# Side-chain swaps in a nanobody designed against ribosomal protein uS15

The target was small ribosomal subunit protein uS15 from Aster yellows witches'-broom phytoplasma.

Target sequence: MALTKEQKQEIIKQNSHFAKDTGSSEVQIAILSAEIKQLSEHLKQHPHDFHSKRGLFMKNSKRRNLVKYLANQN

Starting nanobody, numbered sequentially along the chain: QLQLQESGPGLVKPSETLSLTCTVSGGSISSRVRAWSWIRQPPGKGLEWIGHIFPRLFDEYNPSLENRVTISVDTSKNQFSLKLSSVTAADTAVYYCARLVYTADSDLIIEYRGQGTLVTVSS

The predicted pose of the binder on its target:
């Protein structure tokens, strides 16, 4: 389940002032976290929605990799 | 060397909120790339992950507990906390705070853990 344009813009705004050379990764993590929460709630109601379940796994993997990338930058 | 110490009441009445604090010394809690976690061990059972927080990034909770649990960070005191609402006898356990880190294989593992504190839920 995807966020609206307005939801994404608000997340970008709230996270952009943290930016040094890591700001884009922090914004991506925030967007992914919102999307993961939304998909997790959706899958509670629709546990056999195979497309959404695959999307959740992919987003979790991407978020994990971004956290690891941030660890290597510091 | 980093040390973690749990503190809080050892006895909580059913239906009330369990509240624990973990004090971190020998290192900073503000790192975004470490997760700060609560884990518990009910009597005679294995460890159960409660949840964790990557400060200023995101938190995650055990789905079985997520409607009752909050983890918070107080960077000014170098502490993080657990609140677990509406407790029952099933919430009796030794509670540990921990710092977690991702391995190269993307596993999230315990890097440091406190000594643990027993919390009993009893009327």

All structures and effects on binding were computed, and none was tested in an experiment.

## Trial 1: L57V and S106T

The binder's L57, in CDR2, rested against target E26 and I29, while S106, in CDR3, hydrogen-bonded to target K68. Swapping them for valine and threonine made predicted binding much weaker than for the starting design.

The variant could not be placed reliably on the target, so its contacts were unknown. Valine may have been too short to reach I29, but the two swaps could not be judged separately.

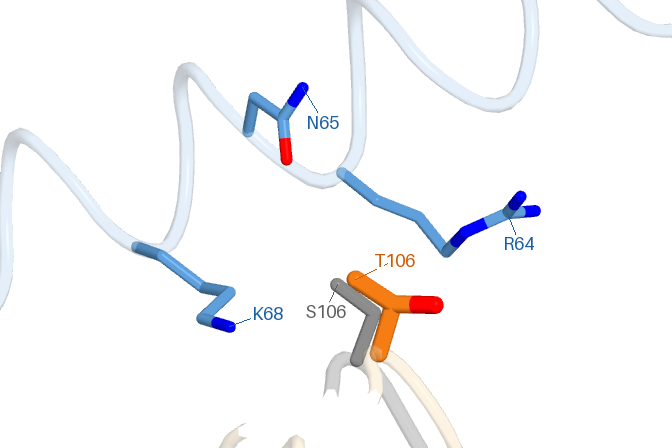
S106T beside target R64, N65 and K68, with the old side chain in gray, the new one in orange and target residues in blue. In every panel, a dashed line is a polar contact in that particular model; the text follows the consensus of the predictions, so the two can differ.

## Trial 2: F58K and S106D

F58K replaced a CDR2 ring that lay against target I29, R63 and V67, and S106D put an acid at the hydrogen bond to target K68. Predicted binding was far weaker.

No dependable bound structure emerged. Aspartate could in principle pair with K68, but any such gain may have been outweighed by placing a charged lysine against nonpolar I29 and V67 and beside positive R63.

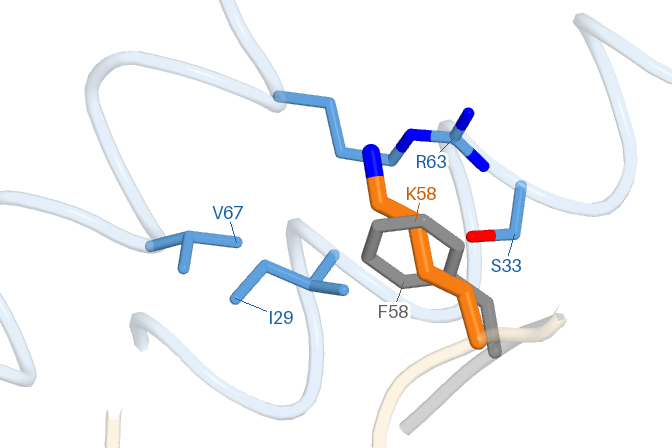
F58K overlaid on the earlier design's pose, with target I29, S33, R63 and V67.

## Trial 3: F58T

This trial changed only the binder's F58, putting threonine where the ring met target I29, R63 and V67. The result was a large drop in predicted binding.

The variant's position on the target was uncertain. A small, partly polar side chain probably could not cover the surface that phenylalanine had spanned.

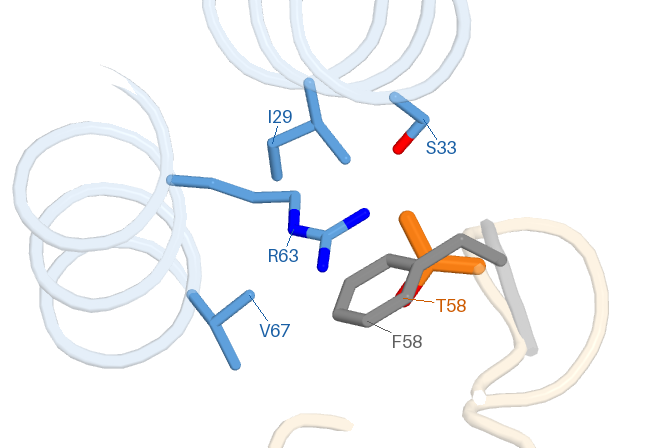
F58T superimposed on the earlier pose, near target I29, S33, R63 and V67.

## Trial 4: F54N and S106T

The binder's F54, a CDR2 residue touching target V67, became asparagine, and S106, the partner of target K68, became threonine. Together the swaps weakened predicted binding greatly.

The model gave no trustworthy contacts. A polar amide would be a poor match for V67, although S106T could also have contributed.

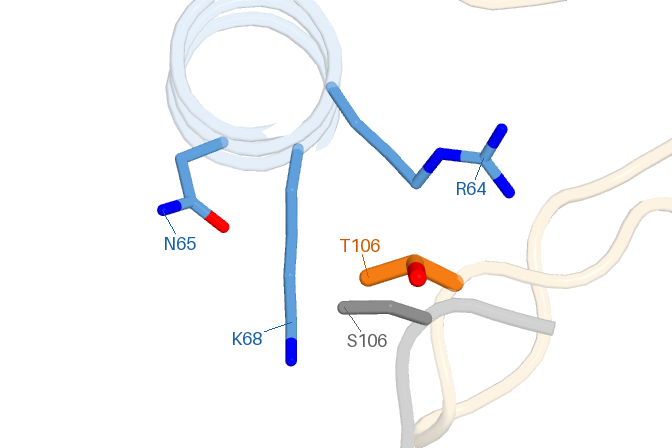
S106T with target R64, N65 and K68.

## Trial 5: Y102H

Histidine replaced Y102, the CDR3 tyrosine lying across target R64, V67 and K68. Predicted binding came out weaker.

The binding geometry was unresolved. Arginine and lysine have long carbon stems on which a ring can rest, and the smaller, more polar histidine may have covered them less well.

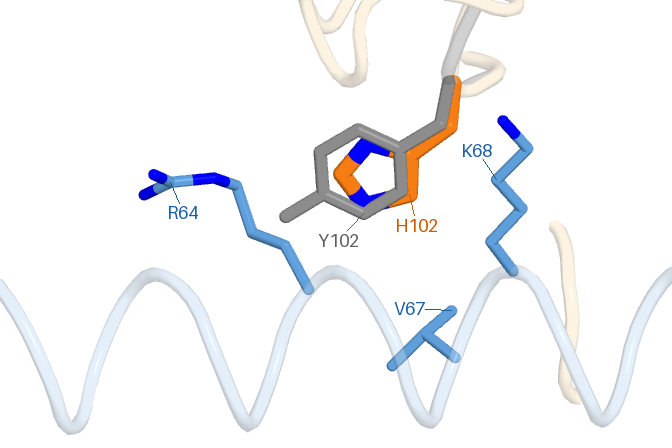
Y102H with target R64, V67 and K68.

## Trial 6: F54M

The binder's F54 ring, next to target V67, was swapped for flexible methionine. Predicted binding was essentially unchanged, and the starting design remained the running best.

M54 still touched V67, suggesting that this contact did not require an aromatic ring. Elsewhere, the salt bridge from binder R32 to target E26 disappeared, with no evident net cost.

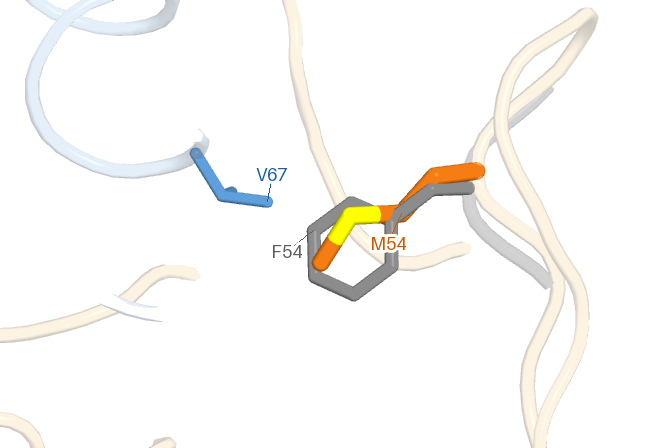
F54M next to target V67.

## Trial 7: Y102R and A104G

Both swaps fell in CDR3, where Y102 contacted target R64, V67 and K68, and A104 made a backbone hydrogen bond to K68. The pair was predicted to bind much more weakly.

No convincing arrangement of the complex was found. Arginine may have been repelled by the two positive target residues, and glycine may have loosened the loop, though neither effect was isolated.

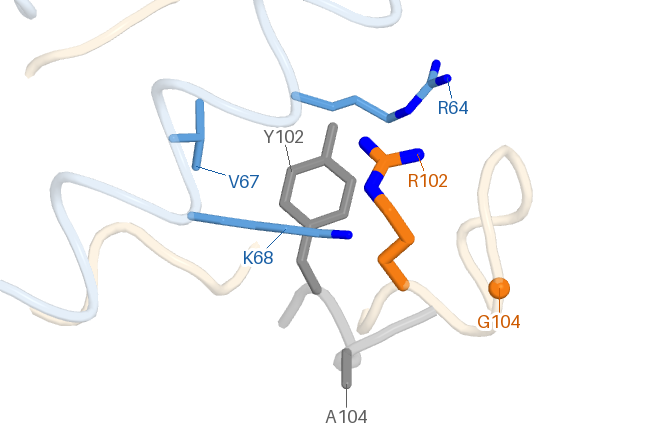
Y102R and A104G with target R64, V67 and K68.

## Trial 8: F58Q and S106G

Glutamine took the place of binder F58 against target I29, R63 and V67, while S106G removed the side chain at the hydrogen bond to target K68. Predicted binding fell sharply.

The modelled complex was too uncertain to interpret. Lost nonpolar packing, a lost hydrogen bond and a floppier CDR3 were all plausible causes.

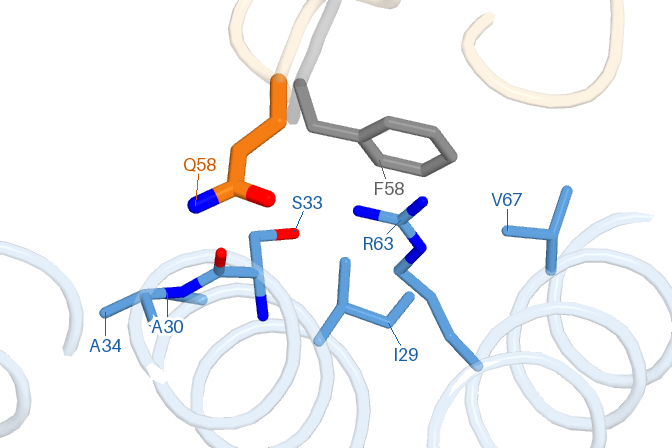
F58Q mapped onto the earlier pose, among target I29, A30, S33, A34, R63 and V67.

## Trial 9: R32S and F58D

R32S shortened the CDR1 residue that formed a salt bridge with target E26. F58D put an acid where the ring met target I29, R63 and V67. Much weaker predicted binding followed.

The variant had no well-defined placement. Even with R63 nearby, burying aspartate against I29 and V67 would probably be costly. The share due to R32S was unknown.

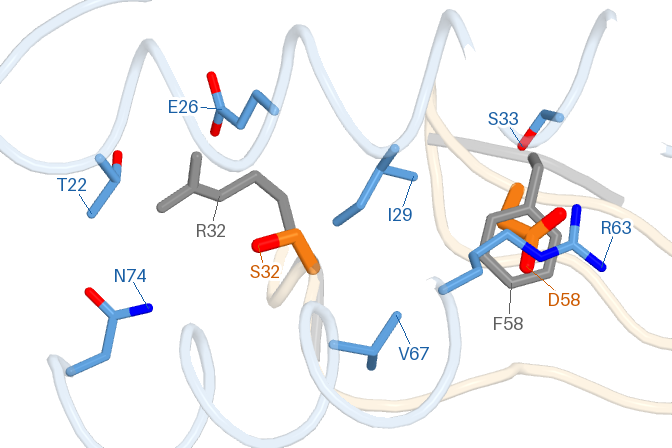
F58D and R32S overlaid on the earlier pose, with target T22, E26, I29, S33, R63, V67 and N74.

## Trial 10: F58M and Y102V

Two binder rings were exchanged for nonaromatic, hydrophobic side chains: F58, on target I29, R63 and V67, and Y102, on target R64, V67 and K68. Predicted binding was far weaker than for the running best.

New contacts could not be assigned. Hydrophobicity alone seemed insufficient at one or both positions, perhaps because a broad, flat shape also mattered.

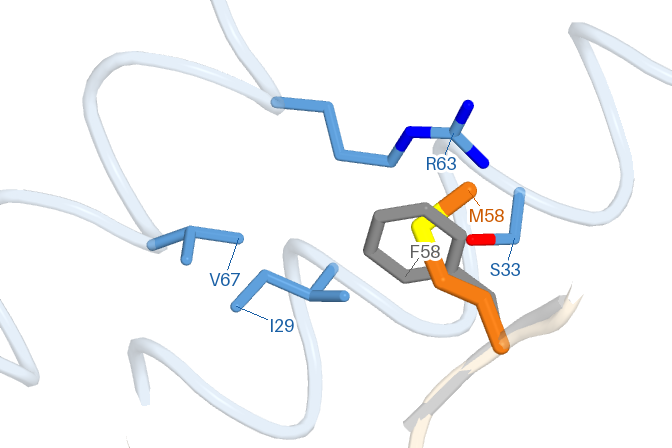
F58M superimposed on the earlier pose, beside target I29, S33, R63 and V67.

## Trial 11: F58Q

Here glutamine replaced binder F58, the partner of target I29, R63 and V67, with S106 left intact. This swap made predicted binding much weaker.

Again the model did not settle on a bound geometry. F58Q was therefore enough for a large loss without S106G, probably because an amide could not reproduce the ring's packing.

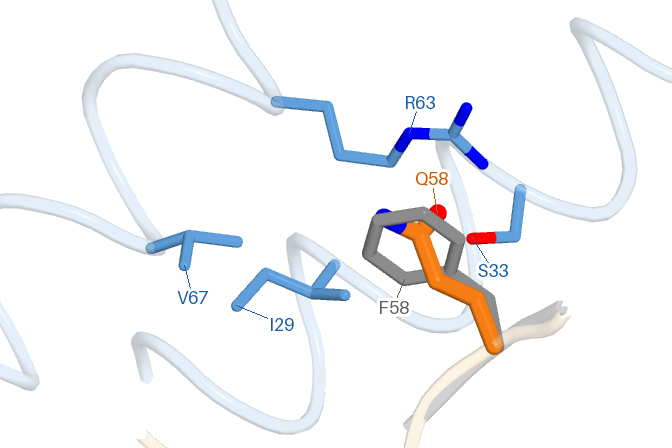
F58Q placed on the earlier pose, with target I29, S33, R63 and V67.

## Trial 12: F54L

Leucine was swapped in for binder F54, which touched target V67. Predicted binding was stronger, and this variant became the running best.

L54 kept the V67 contact, while binder R32 lost its salt bridge to target E26. Methionine had produced the same pattern without a gain, so the contacts did not explain the difference. Leucine's compact, branched shape may simply have fitted better.

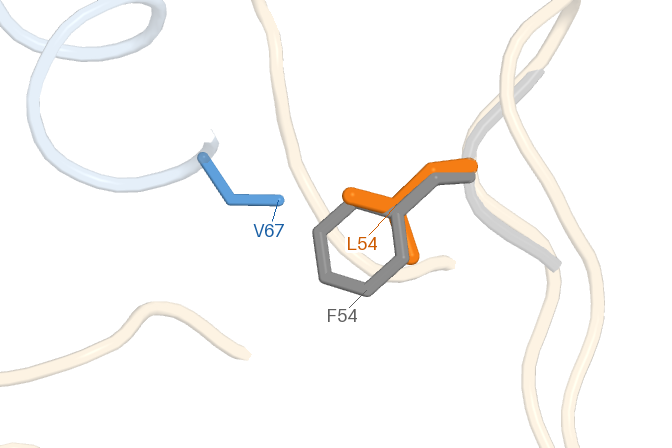
F54L next to target V67.

## Trial 13: R34Y

With F54L carried forward, tyrosine replaced R34, a CDR1 residue that only grazed target A71. Relative to the running best, predicted binding weakened.

Y34 made no consistent contact with the target. So faint a lost contact hardly explained the result, and arginine may also have helped to shape the loop.

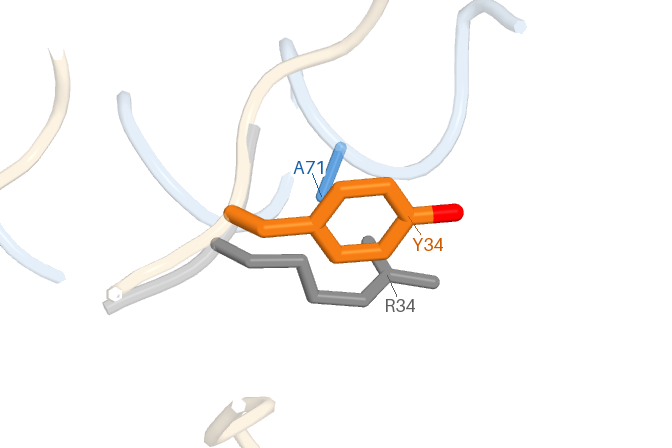
R34Y near target A71.

## Trial 14: Y102F and S106V

These swaps removed two hydroxyls from the F54L design, in which Y102 lay on target R64, V67 and K68 and S106 hydrogen-bonded to K68. The variant had weaker predicted binding.

F102 retained the same packing partners, whereas V106 had no lasting hold on the target. That pointed to the lost hydrogen bond, although a role for the tyrosine hydroxyl was not excluded.

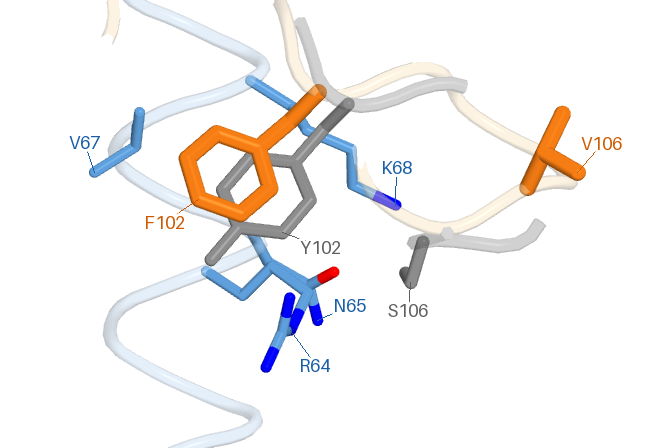
Y102F and S106V with target R64, N65, V67 and K68.

## Trial 15: V33G and A35L

In CDR1 of the F54L design, V33 leaned on target L70 and became glycine, while A35 had no regular target partner and became leucine. Predicted binding strengthened, and both swaps joined the running best.

G33 only brushed target V67, L70 and A71, and L35 made no persistent contact. Elsewhere, binder R32 regained its salt bridge to target E26 and settled against L70, binder F58 added target S33, and binder L54 left V67. The gain may have come indirectly from rearranged loops, and neither swap could be credited alone.

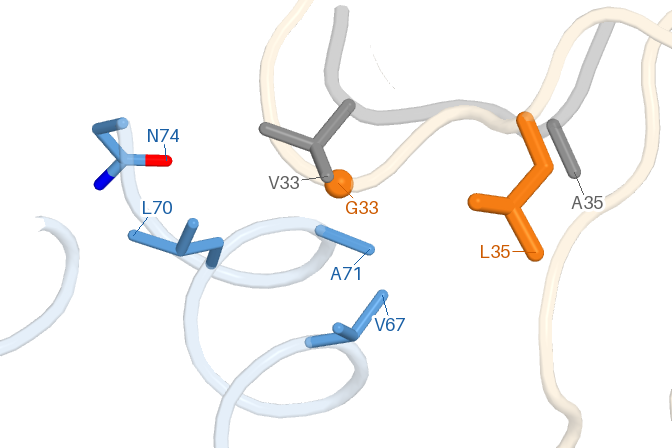
V33G and A35L with target V67, L70, A71 and N74.

## Trial 16: R32Y and L57S

In the new running best, R32 paired with target E26 and touched L70, while L57 rested on target E26 and I29. Changing them to tyrosine and serine gave weaker predicted binding.

Y32 lay against target L70, Q73 and N74 but offered no salt bridge, and S57 scarcely reached I29. Since earlier variants had tolerated losing that bridge, reduced packing at position 57 was a plausible cause, though it was not isolated.

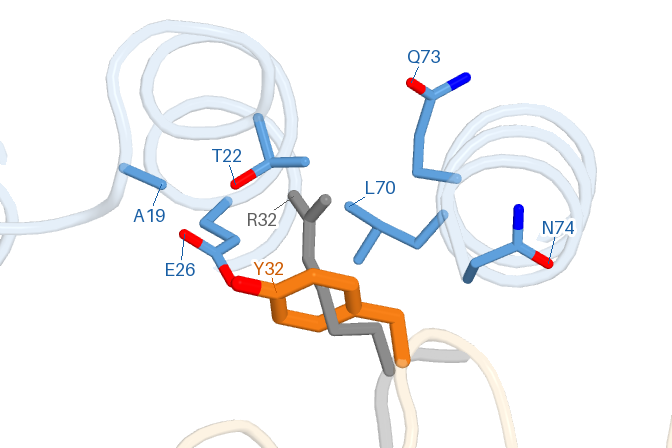
R32Y with target A19, T22, E26, L70, Q73 and N74.

## The final design: V33G, A35L and F54L

The best design overall came from trial 15: QLQLQESGPGLVKPSETLSLTCTVSGGSISSRGRLWSWIRQPPGKGLEWIGHILPRLFDEYNPSLENRVTISVDTSKNQFSLKLSSVTAADTAVYYCARLVYTADSDLIIEYRGQGTLVTVSS

Its predicted binding was much stronger than that of the starting design, and its interface was modelled with moderate confidence.

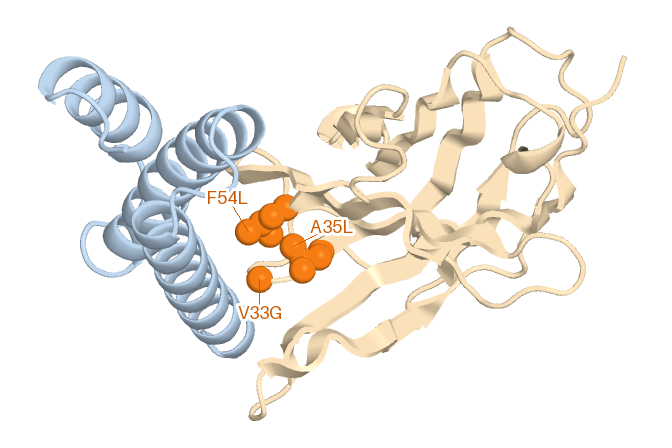
The whole final complex, with the target in pale blue, the binder in pale orange and V33G, A35L and F54L marked by orange spheres.

## What the predictions favored

The predictions favored binder rings at positions 58 and 102, both meeting target V67. F58 also covered target I29, S33 and R63, and every variant replacing it fared much worse. Y102 lay along target R64 and K68, and phenylalanine preserved those contacts. Binder L57 extended the packing to target E26 and I29, and binder R56 to target F18.

Polar contacts surrounded this core. Binder R32, E60 and framework E66 formed salt bridges with target E26, R63 and K44, respectively, although the two acids were never varied. Binder S106 and the A104 backbone hydrogen-bonded to target K68, and binder R34 to the backbone of target A71.

The predicted gains came from leucine at binder position 54 and from glycine at 33 combined with leucine at 35, none of which packed firmly on the target in the final model. The predictions argued against small, polar or charged residues at 58, histidine at 102 and tyrosine at 34. Less certainly, because the evidence came from paired swaps, they also disfavored shortening L57, replacing S106 or putting a positive charge at 102.